The target was a DUF503 domain-containing protein from the Terrabacteria group, and the sequence used may be one domain of it.

Target sequence: MAAVIAACRLVLHLPESQSLKDKRQVLRSLQSRLTDAYSVSVAETGSQDKWQSAELLVAYASSDSRHADEVLAKVIAFVESYHLPVELLDAETELIHAF

Starting nanobody (VHH): QVQLQESGGGLVQAGGSLRLSCAASEHILLPPAVGWFRQAPGKEREFVAAIRWIGSKTYYADSVKGRFTISRDNAKRTQYLQMSSLKPEDTAVYYCAAARRASVPFTEENFDYWGQGTQVTVSS

Folding the sequences together gives this model.
Amino acid sequence: MAAVIAACRLVLHLPESQSLKDKRQVLRSLQSRLTDAYSVSVAETGSQDKWQSAELLVAYASSDSRHADEVLAKVIAFVESYHLPVELLDAETELIHAF
Amino acid sequence: QVQLQESGGGLVQAGGSLRLSCAASEHILLPPAVGWFRQAPGKEREFVAAIRWIGSKTYYADSVKGRFTISRDNAKRTQYLQMSSLKPEDTAVYYCAAARRASVPFTEENFDYWGQGTQVTVSS
């Protein structure tokens, strides 16, 4: 019972972004902050052609589902408090028991 | 398997107060949307209250607004329904519910996890 992946899909609004370049700069900063602070894997997985919308997949591999849950809760709280330049509109979570 | 566990139900006189609790099993991630539904004898299960993780926004059925307060304590993986000014028509089995997606509509089919229910009886 010792292998889990905690995942969440974050739906983001970037109200001050005025180009795909603006969006990419904001998202790279956010992804770097999440990776550095929480050791998560982050990828943009939707709305790639939109200036002010993004979808991020965040994943955390763990041998402890409680710990993985705590990591993801911290990620979501951090993104919610990030407010500018990013607004968190939705989150969907999933715990995957691997193997 | 029970993924949500309610507690705090019981018998209370009209005008009284009661606090329901719902604990999430460690076998699920902390749900981004949680809520309460109730079912009186002979009636359909109806929405009572919900809280979405994002924005800490609370929602209430019109019949309970101003009397019920929903809250959550993520560290304890627990949500609460504080019920005040209780009326006999609040008598029902109360079900804790949770959804993996924060933005779900508050209808029965959009919640992924359910408790077994706890009886609340309000005597006149």

The site combined a helical surface of the target, including Asp69, Ile76 and Glu80, with a strand running from Leu88 to Leu95. Residues are numbered sequentially along each chain, not by an antibody scheme. All structures and binding outcomes here were computed, and none was measured. Each variant was compared with the template, the best design up to that point.

## Ser103Ile

Isoleucine in place of the nanobody's Ser103, in CDR3, was predicted to impair binding. Serine had hydrogen-bonded to the target's Asp90 through both backbone and side chain, whereas the variant could not be placed reliably. Isoleucine has no side-chain donor, which may matter beside a carboxylate.

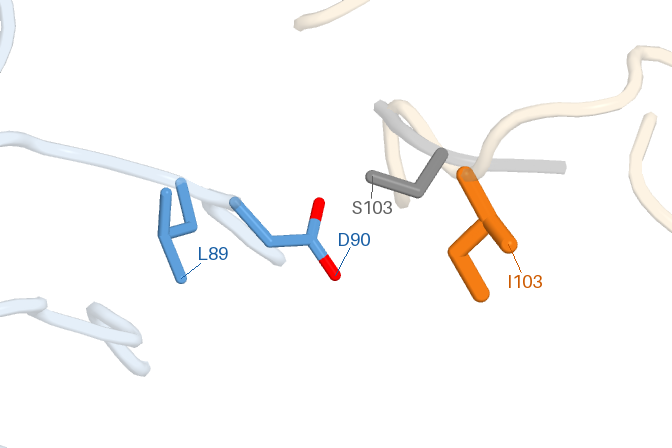
Ser103Ile near the target's Leu89 and Asp90, with the old side chain gray, the new one orange and target residues blue. Dashes in these pictures mark polar contacts in a single prediction; the text follows the consensus of the predictions, so the two can differ.

## Leu29Val

With valine in place of Leu29 in CDR1, predicted affinity decreased. Leucine had rested against the target's Ala6, Asp69, Thr93, Glu94 and Leu95. The variant's position was uncertain, but valine may be too short to span that patch.

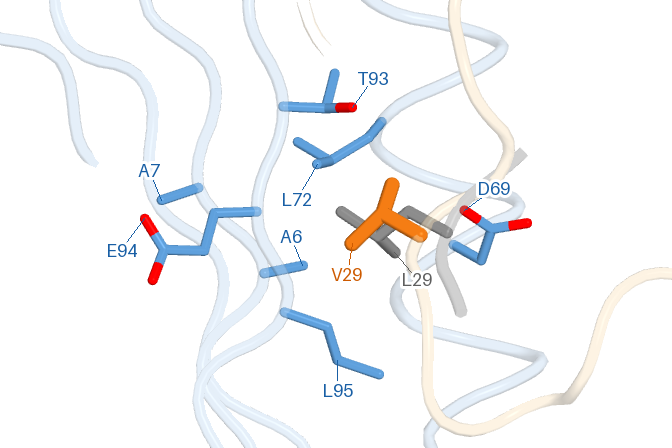
Leu29Val with target residues including Asp69, Thr93 and Leu95.

## Ala33Ile

Isoleucine in place of Ala33, also in CDR1, was computed to be unfavorable. Alanine had no lasting contact with the target, and the variant had no dependable binding mode, so the contacts did not explain the loss.

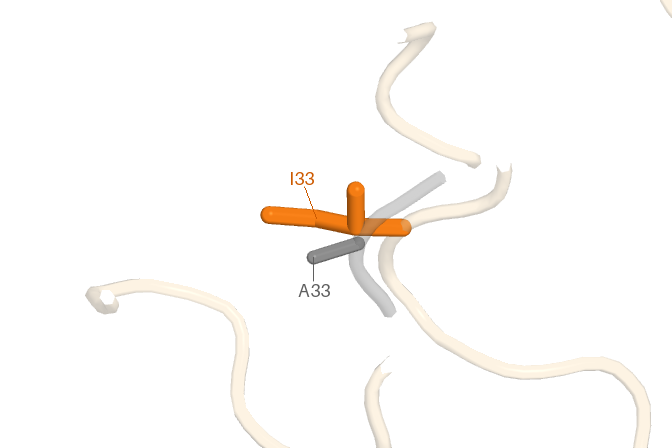
Ala33Ile, with no target residue close enough to draw.

## Ser103Asn

Asparagine in place of Ser103 was predicted to be harmless, with about the same result as the template. Its amide could in principle hydrogen-bond to the target's Asp90 as serine had, but the modelled complex was too uncertain to tell. The template kept serine.

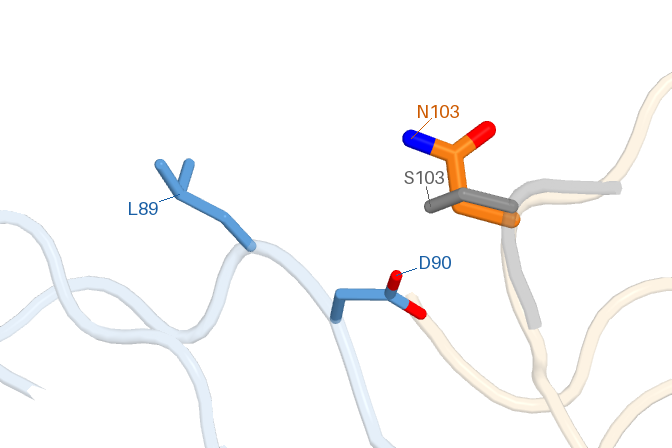
Ser103Asn beside the target's Leu89 and Asp90.

## Ser103Arg

A variant with arginine in place of Ser103 was predicted to bind worse. No trustworthy arrangement replaced serine's hydrogen bonds to the target's Asp90. Although arginine's charge complements aspartate, its length may not suit so close an approach.

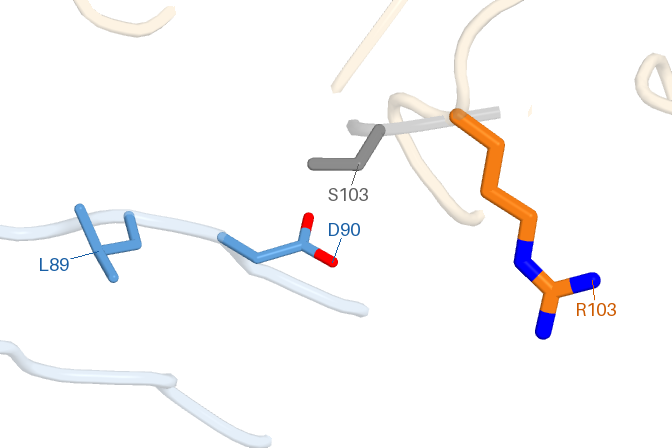
Ser103Arg laid onto the earlier pose, near the target's Leu89 and Asp90.

## Pro32Gly

Glycine in place of Pro32, in CDR1, was predicted to be harmful. Proline had only grazed the target's Ala91 and Thr93, and the variant did not settle convincingly on the target. Glycine may have removed that small contact while loosening the loop.

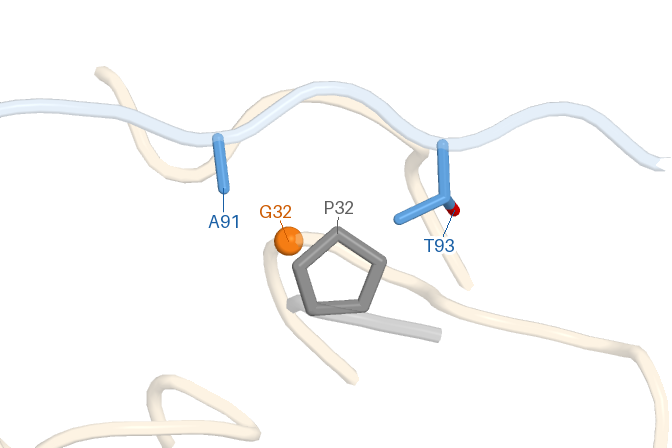
Pro32Gly laid onto the earlier pose, near the target's Ala91 and Thr93.

## Leu29Asp

Predicted affinity decreased with aspartate in place of Leu29. The variant's placement was unresolved, but it would have traded leucine's hydrophobic contacts for a negative charge near the target's Asp69 and Glu94. Together with valine, this suggested a need for a nonpolar side chain with enough reach.

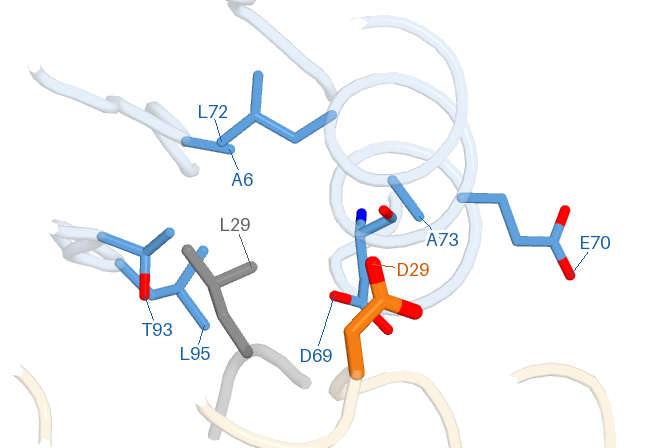
Leu29Asp laid onto the earlier pose, with target residues including Asp69, Thr93 and Leu95.

## Arg100Phe

Phenylalanine in place of Arg100, in CDR3, was predicted to impair binding. Arginine had formed a salt bridge with the target's Glu92 and a backbone-to-backbone hydrogen bond with Thr93. The variant lacked a reliable pose, plausibly because an uncharged ring cannot supply that salt bridge.

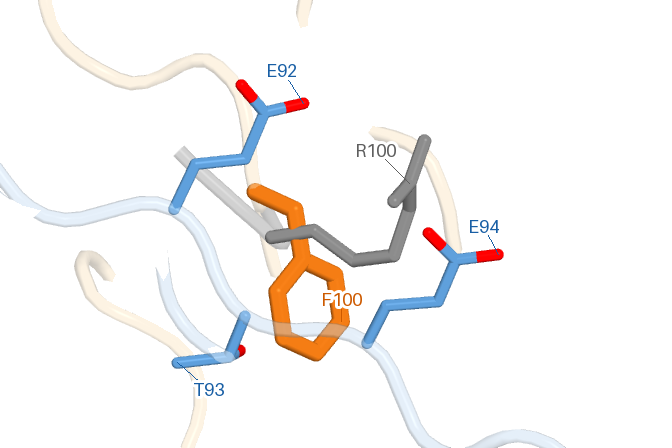
Arg100Phe laid onto the earlier pose, by the target's Glu92, Thr93 and Glu94.

## Arg101His

Histidine in place of Arg101, in CDR3, was computed to be unfavorable. Arginine had paired with the target's Asp90 and lain against Glu92, despite the like charge of the target's Arg9 nearby. The new complex was uncertain, but shorter, mostly neutral histidine probably could not maintain the salt bridge.

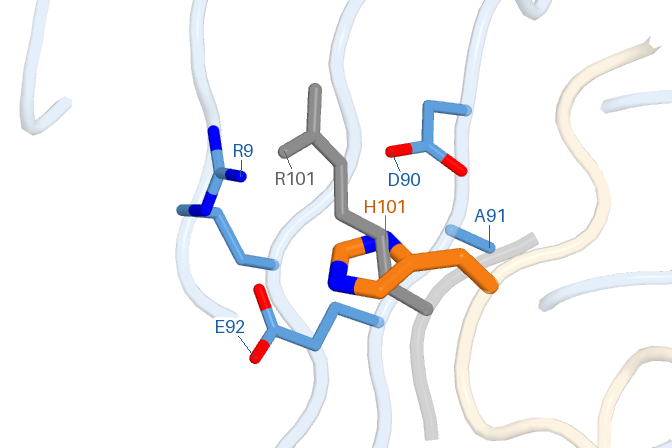
Arg101His with the target's Arg9, Asp90, Ala91 and Glu92.

## Pro32Leu

With leucine in place of Pro32, the nanobody was predicted to bind far better. Where proline had skimmed the target's Ala91 and Thr93, leucine nestled against Ile76, Ala91, Glu92 and Thr93. The nanobody's Arg100 also gained contact with Thr93. The larger hydrophobic side chain appeared to fill space between helix and strand that neither proline nor glycine could. This variant became the template.

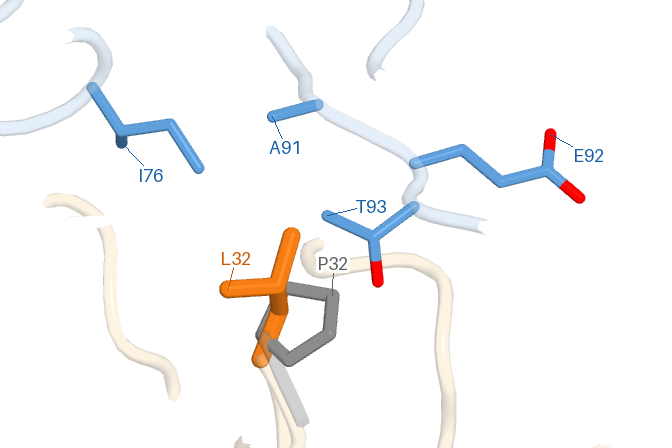
Pro32Leu with the target's Ile76, Ala91, Glu92 and Thr93.

## Trp53Val

Valine in place of Trp53, in CDR2, was predicted to be very harmful. Tryptophan had leaned on the target's Ile76, and the variant gave no credible complex. Whether the cause was the missing ring or the branched replacement was unclear.

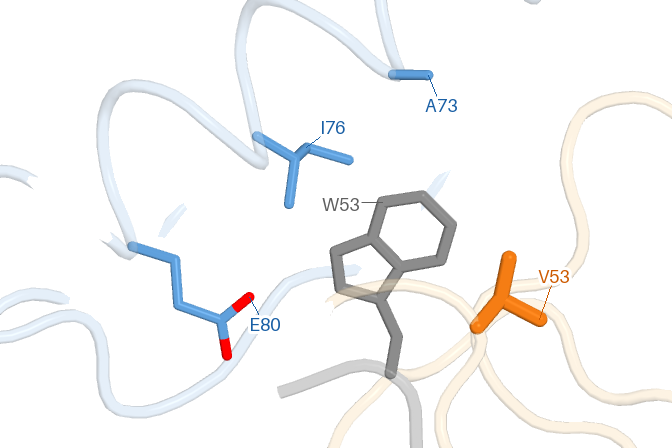
Trp53Val near the target's Ala73, Ile76 and Glu80.

## Ser103Asn with Leu32

Asparagine in place of Ser103, now on the Leu32 template, was predicted to improve binding. Serine had hydrogen-bonded to the target's Asp90 and the backbone of Leu89. Asparagine retained only its backbone bond to Asp90 and close contact with that residue. The nanobody's Glu26 also lost its salt bridge to the target's Arg66, and its Arg101 moved near the target's Arg9.

These changes did not account for the gain, and the earlier neutral result suggested that the effect depended on the template. Asn103 was carried forward with Leu32.

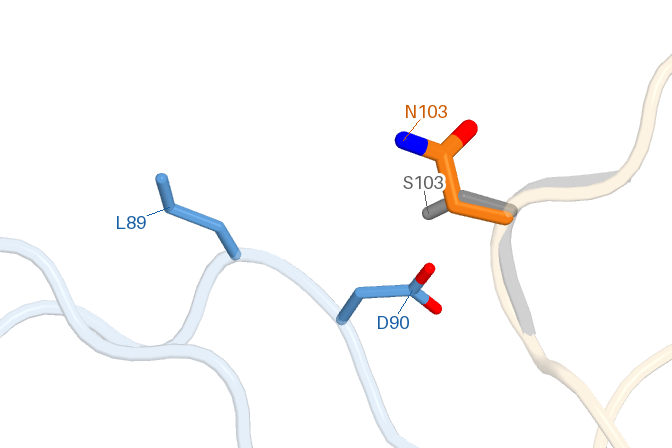
Ser103Asn next to the target's Leu89 and Asp90.

## Ile54Leu

Predicted affinity decreased with leucine in place of Ile54, in CDR2. Isoleucine had fitted against the target's Leu88 and Asp90, while leucine merely brushed Glu80. Since both are hydrophobic and of equal size, the position of the branch probably mattered.

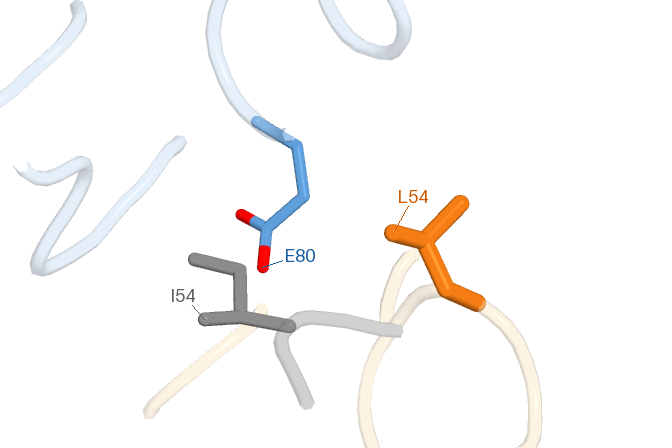
Ile54Leu near the target's Glu80, with the old binder laid onto the new pose.

## Ala33Ile with Leu32 and Asn103

Isoleucine in place of Ala33 was predicted to be harmful on this template. Neither side chain steadily touched the target, but other contacts shifted. The nanobody's Leu32 lost the target's Ile76, its Ile54 exchanged Asp90 for Ile76 and Glu80, and its Ala102 gained contact with Ala91. The added bulk may have displaced the loops from a better fit.

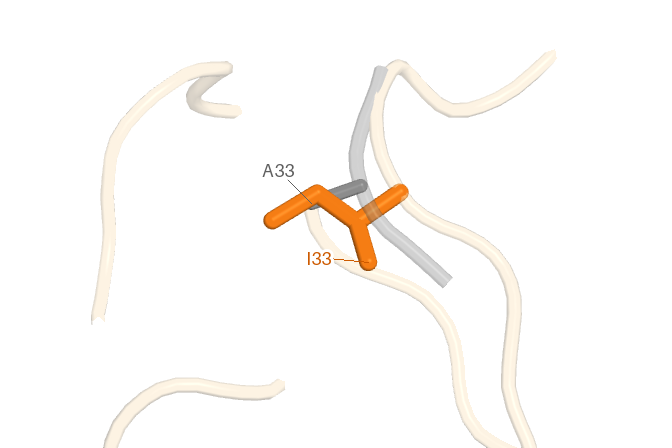
Ala33Ile, with no target residue within drawing range.

## Gly55Asp

Aspartate in place of Gly55, in CDR2, was computed to be unfavorable. Glycine's backbone had hydrogen-bonded to the target's Glu80, but aspartate made only glancing contact with it. Charge repulsion, or the loss of glycine's backbone freedom, could have broken the bond.

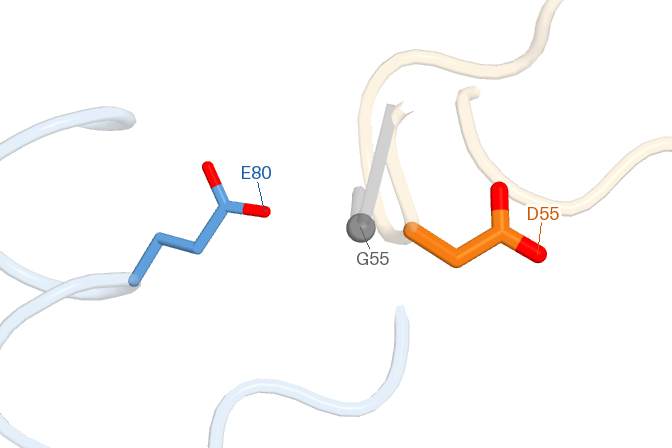
Gly55Asp beside the target's Glu80.

## Ile54Asn

A variant with asparagine in place of Ile54 was predicted to bind far worse. Isoleucine's contacts with the target's Leu88 and Asp90 gave way to an ill-defined complex. Leucine had changed only the shape, whereas asparagine also gave up hydrophobicity, which may explain the larger loss.

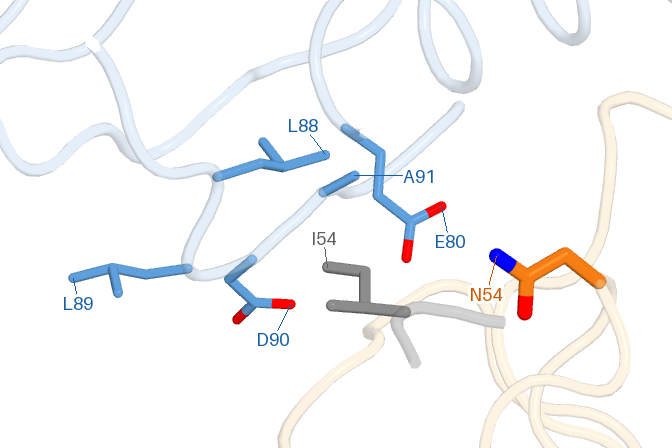
Ile54Asn laid onto the earlier pose, with target residues including Glu80, Leu88 and Asp90.

## Asn103Asp

Aspartate in place of Asn103 was predicted to impair binding severely. The backbone hydrogen bond and close contact with the target's Asp90 both persisted, but like charges now faced each other. Because the two side chains are nearly the same shape, repulsion was the likely cause.

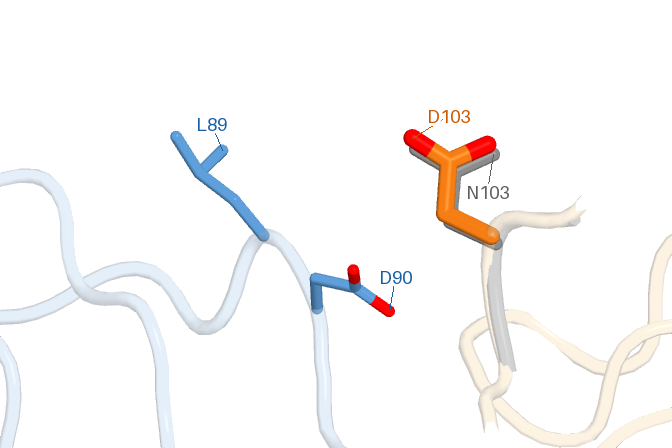
Asn103Asp by the target's Leu89 and Asp90.

## Trp53Ser

Serine in place of Trp53 was predicted to be helpful. In this template, tryptophan had only lightly touched the target's Ala73, Ile76 and Glu80, and serine just grazed Glu80. The ring was evidently dispensable, and a small polar residue may have suited the loop better than branched valine. The contacts did not settle this, and valine had been tried on an earlier template. Ser53 was kept.

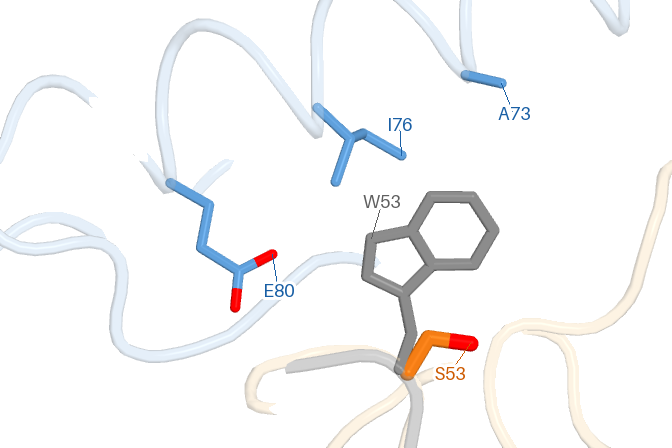
Trp53Ser near the target's Ala73, Ile76 and Glu80.

## The resulting design

The best design carried leucine in place of Pro32, serine in place of Trp53 and asparagine in place of Ser103. It was predicted to bind far better than the starting nanobody, with a confidently modelled interface.

Final sequence: QVQLQESGGGLVQAGGSLRLSCAASEHILLPLAVGWFRQAPGKEREFVAAIRSIGSKTYYADSVKGRFTISRDNAKRTQYLQMSSLKPEDTAVYYCAAARRANVPFTEENFDYWGQGTQVTVSS

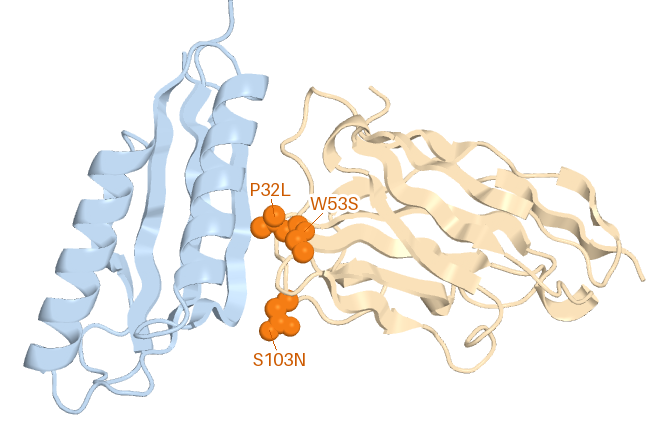
The whole final complex, with the target pale blue, the binder pale orange and side chains that differ from the start as orange spheres.

## What the predictions favored

The predictions favored well-fitted hydrophobic side chains on the nanobody: Leu29 by the target's Thr93 and Leu95, Leu32 between Ile76 and the strand, and Ile54 against Leu88. Leu32 gave the largest gain. Smaller, polar or differently branched replacements at these positions fared worse where tried.

The target's acidic residues called for positive charges and hydrogen bond donors. The nanobody's Arg100 paired with the target's Glu92, and its Arg101 with Asp90. Binder backbone bonds ran from Arg100 to Thr93, Ala102 to Ala91 and Gly55 to Glu80. The nanobody's Leu30 backbone and framework Arg77 both engaged the target's Asp69, though neither was mutated.

Small, neutral polar residues suited binder positions 53 and 103, and alanine was preferred to isoleucine at 33. The predictions argued against valine at 53, isoleucine or arginine at 103, and giving up either Arg100 or Arg101. They also consistently disfavored aspartate at 29, 55 and 103, where it would face the target's own carboxylates.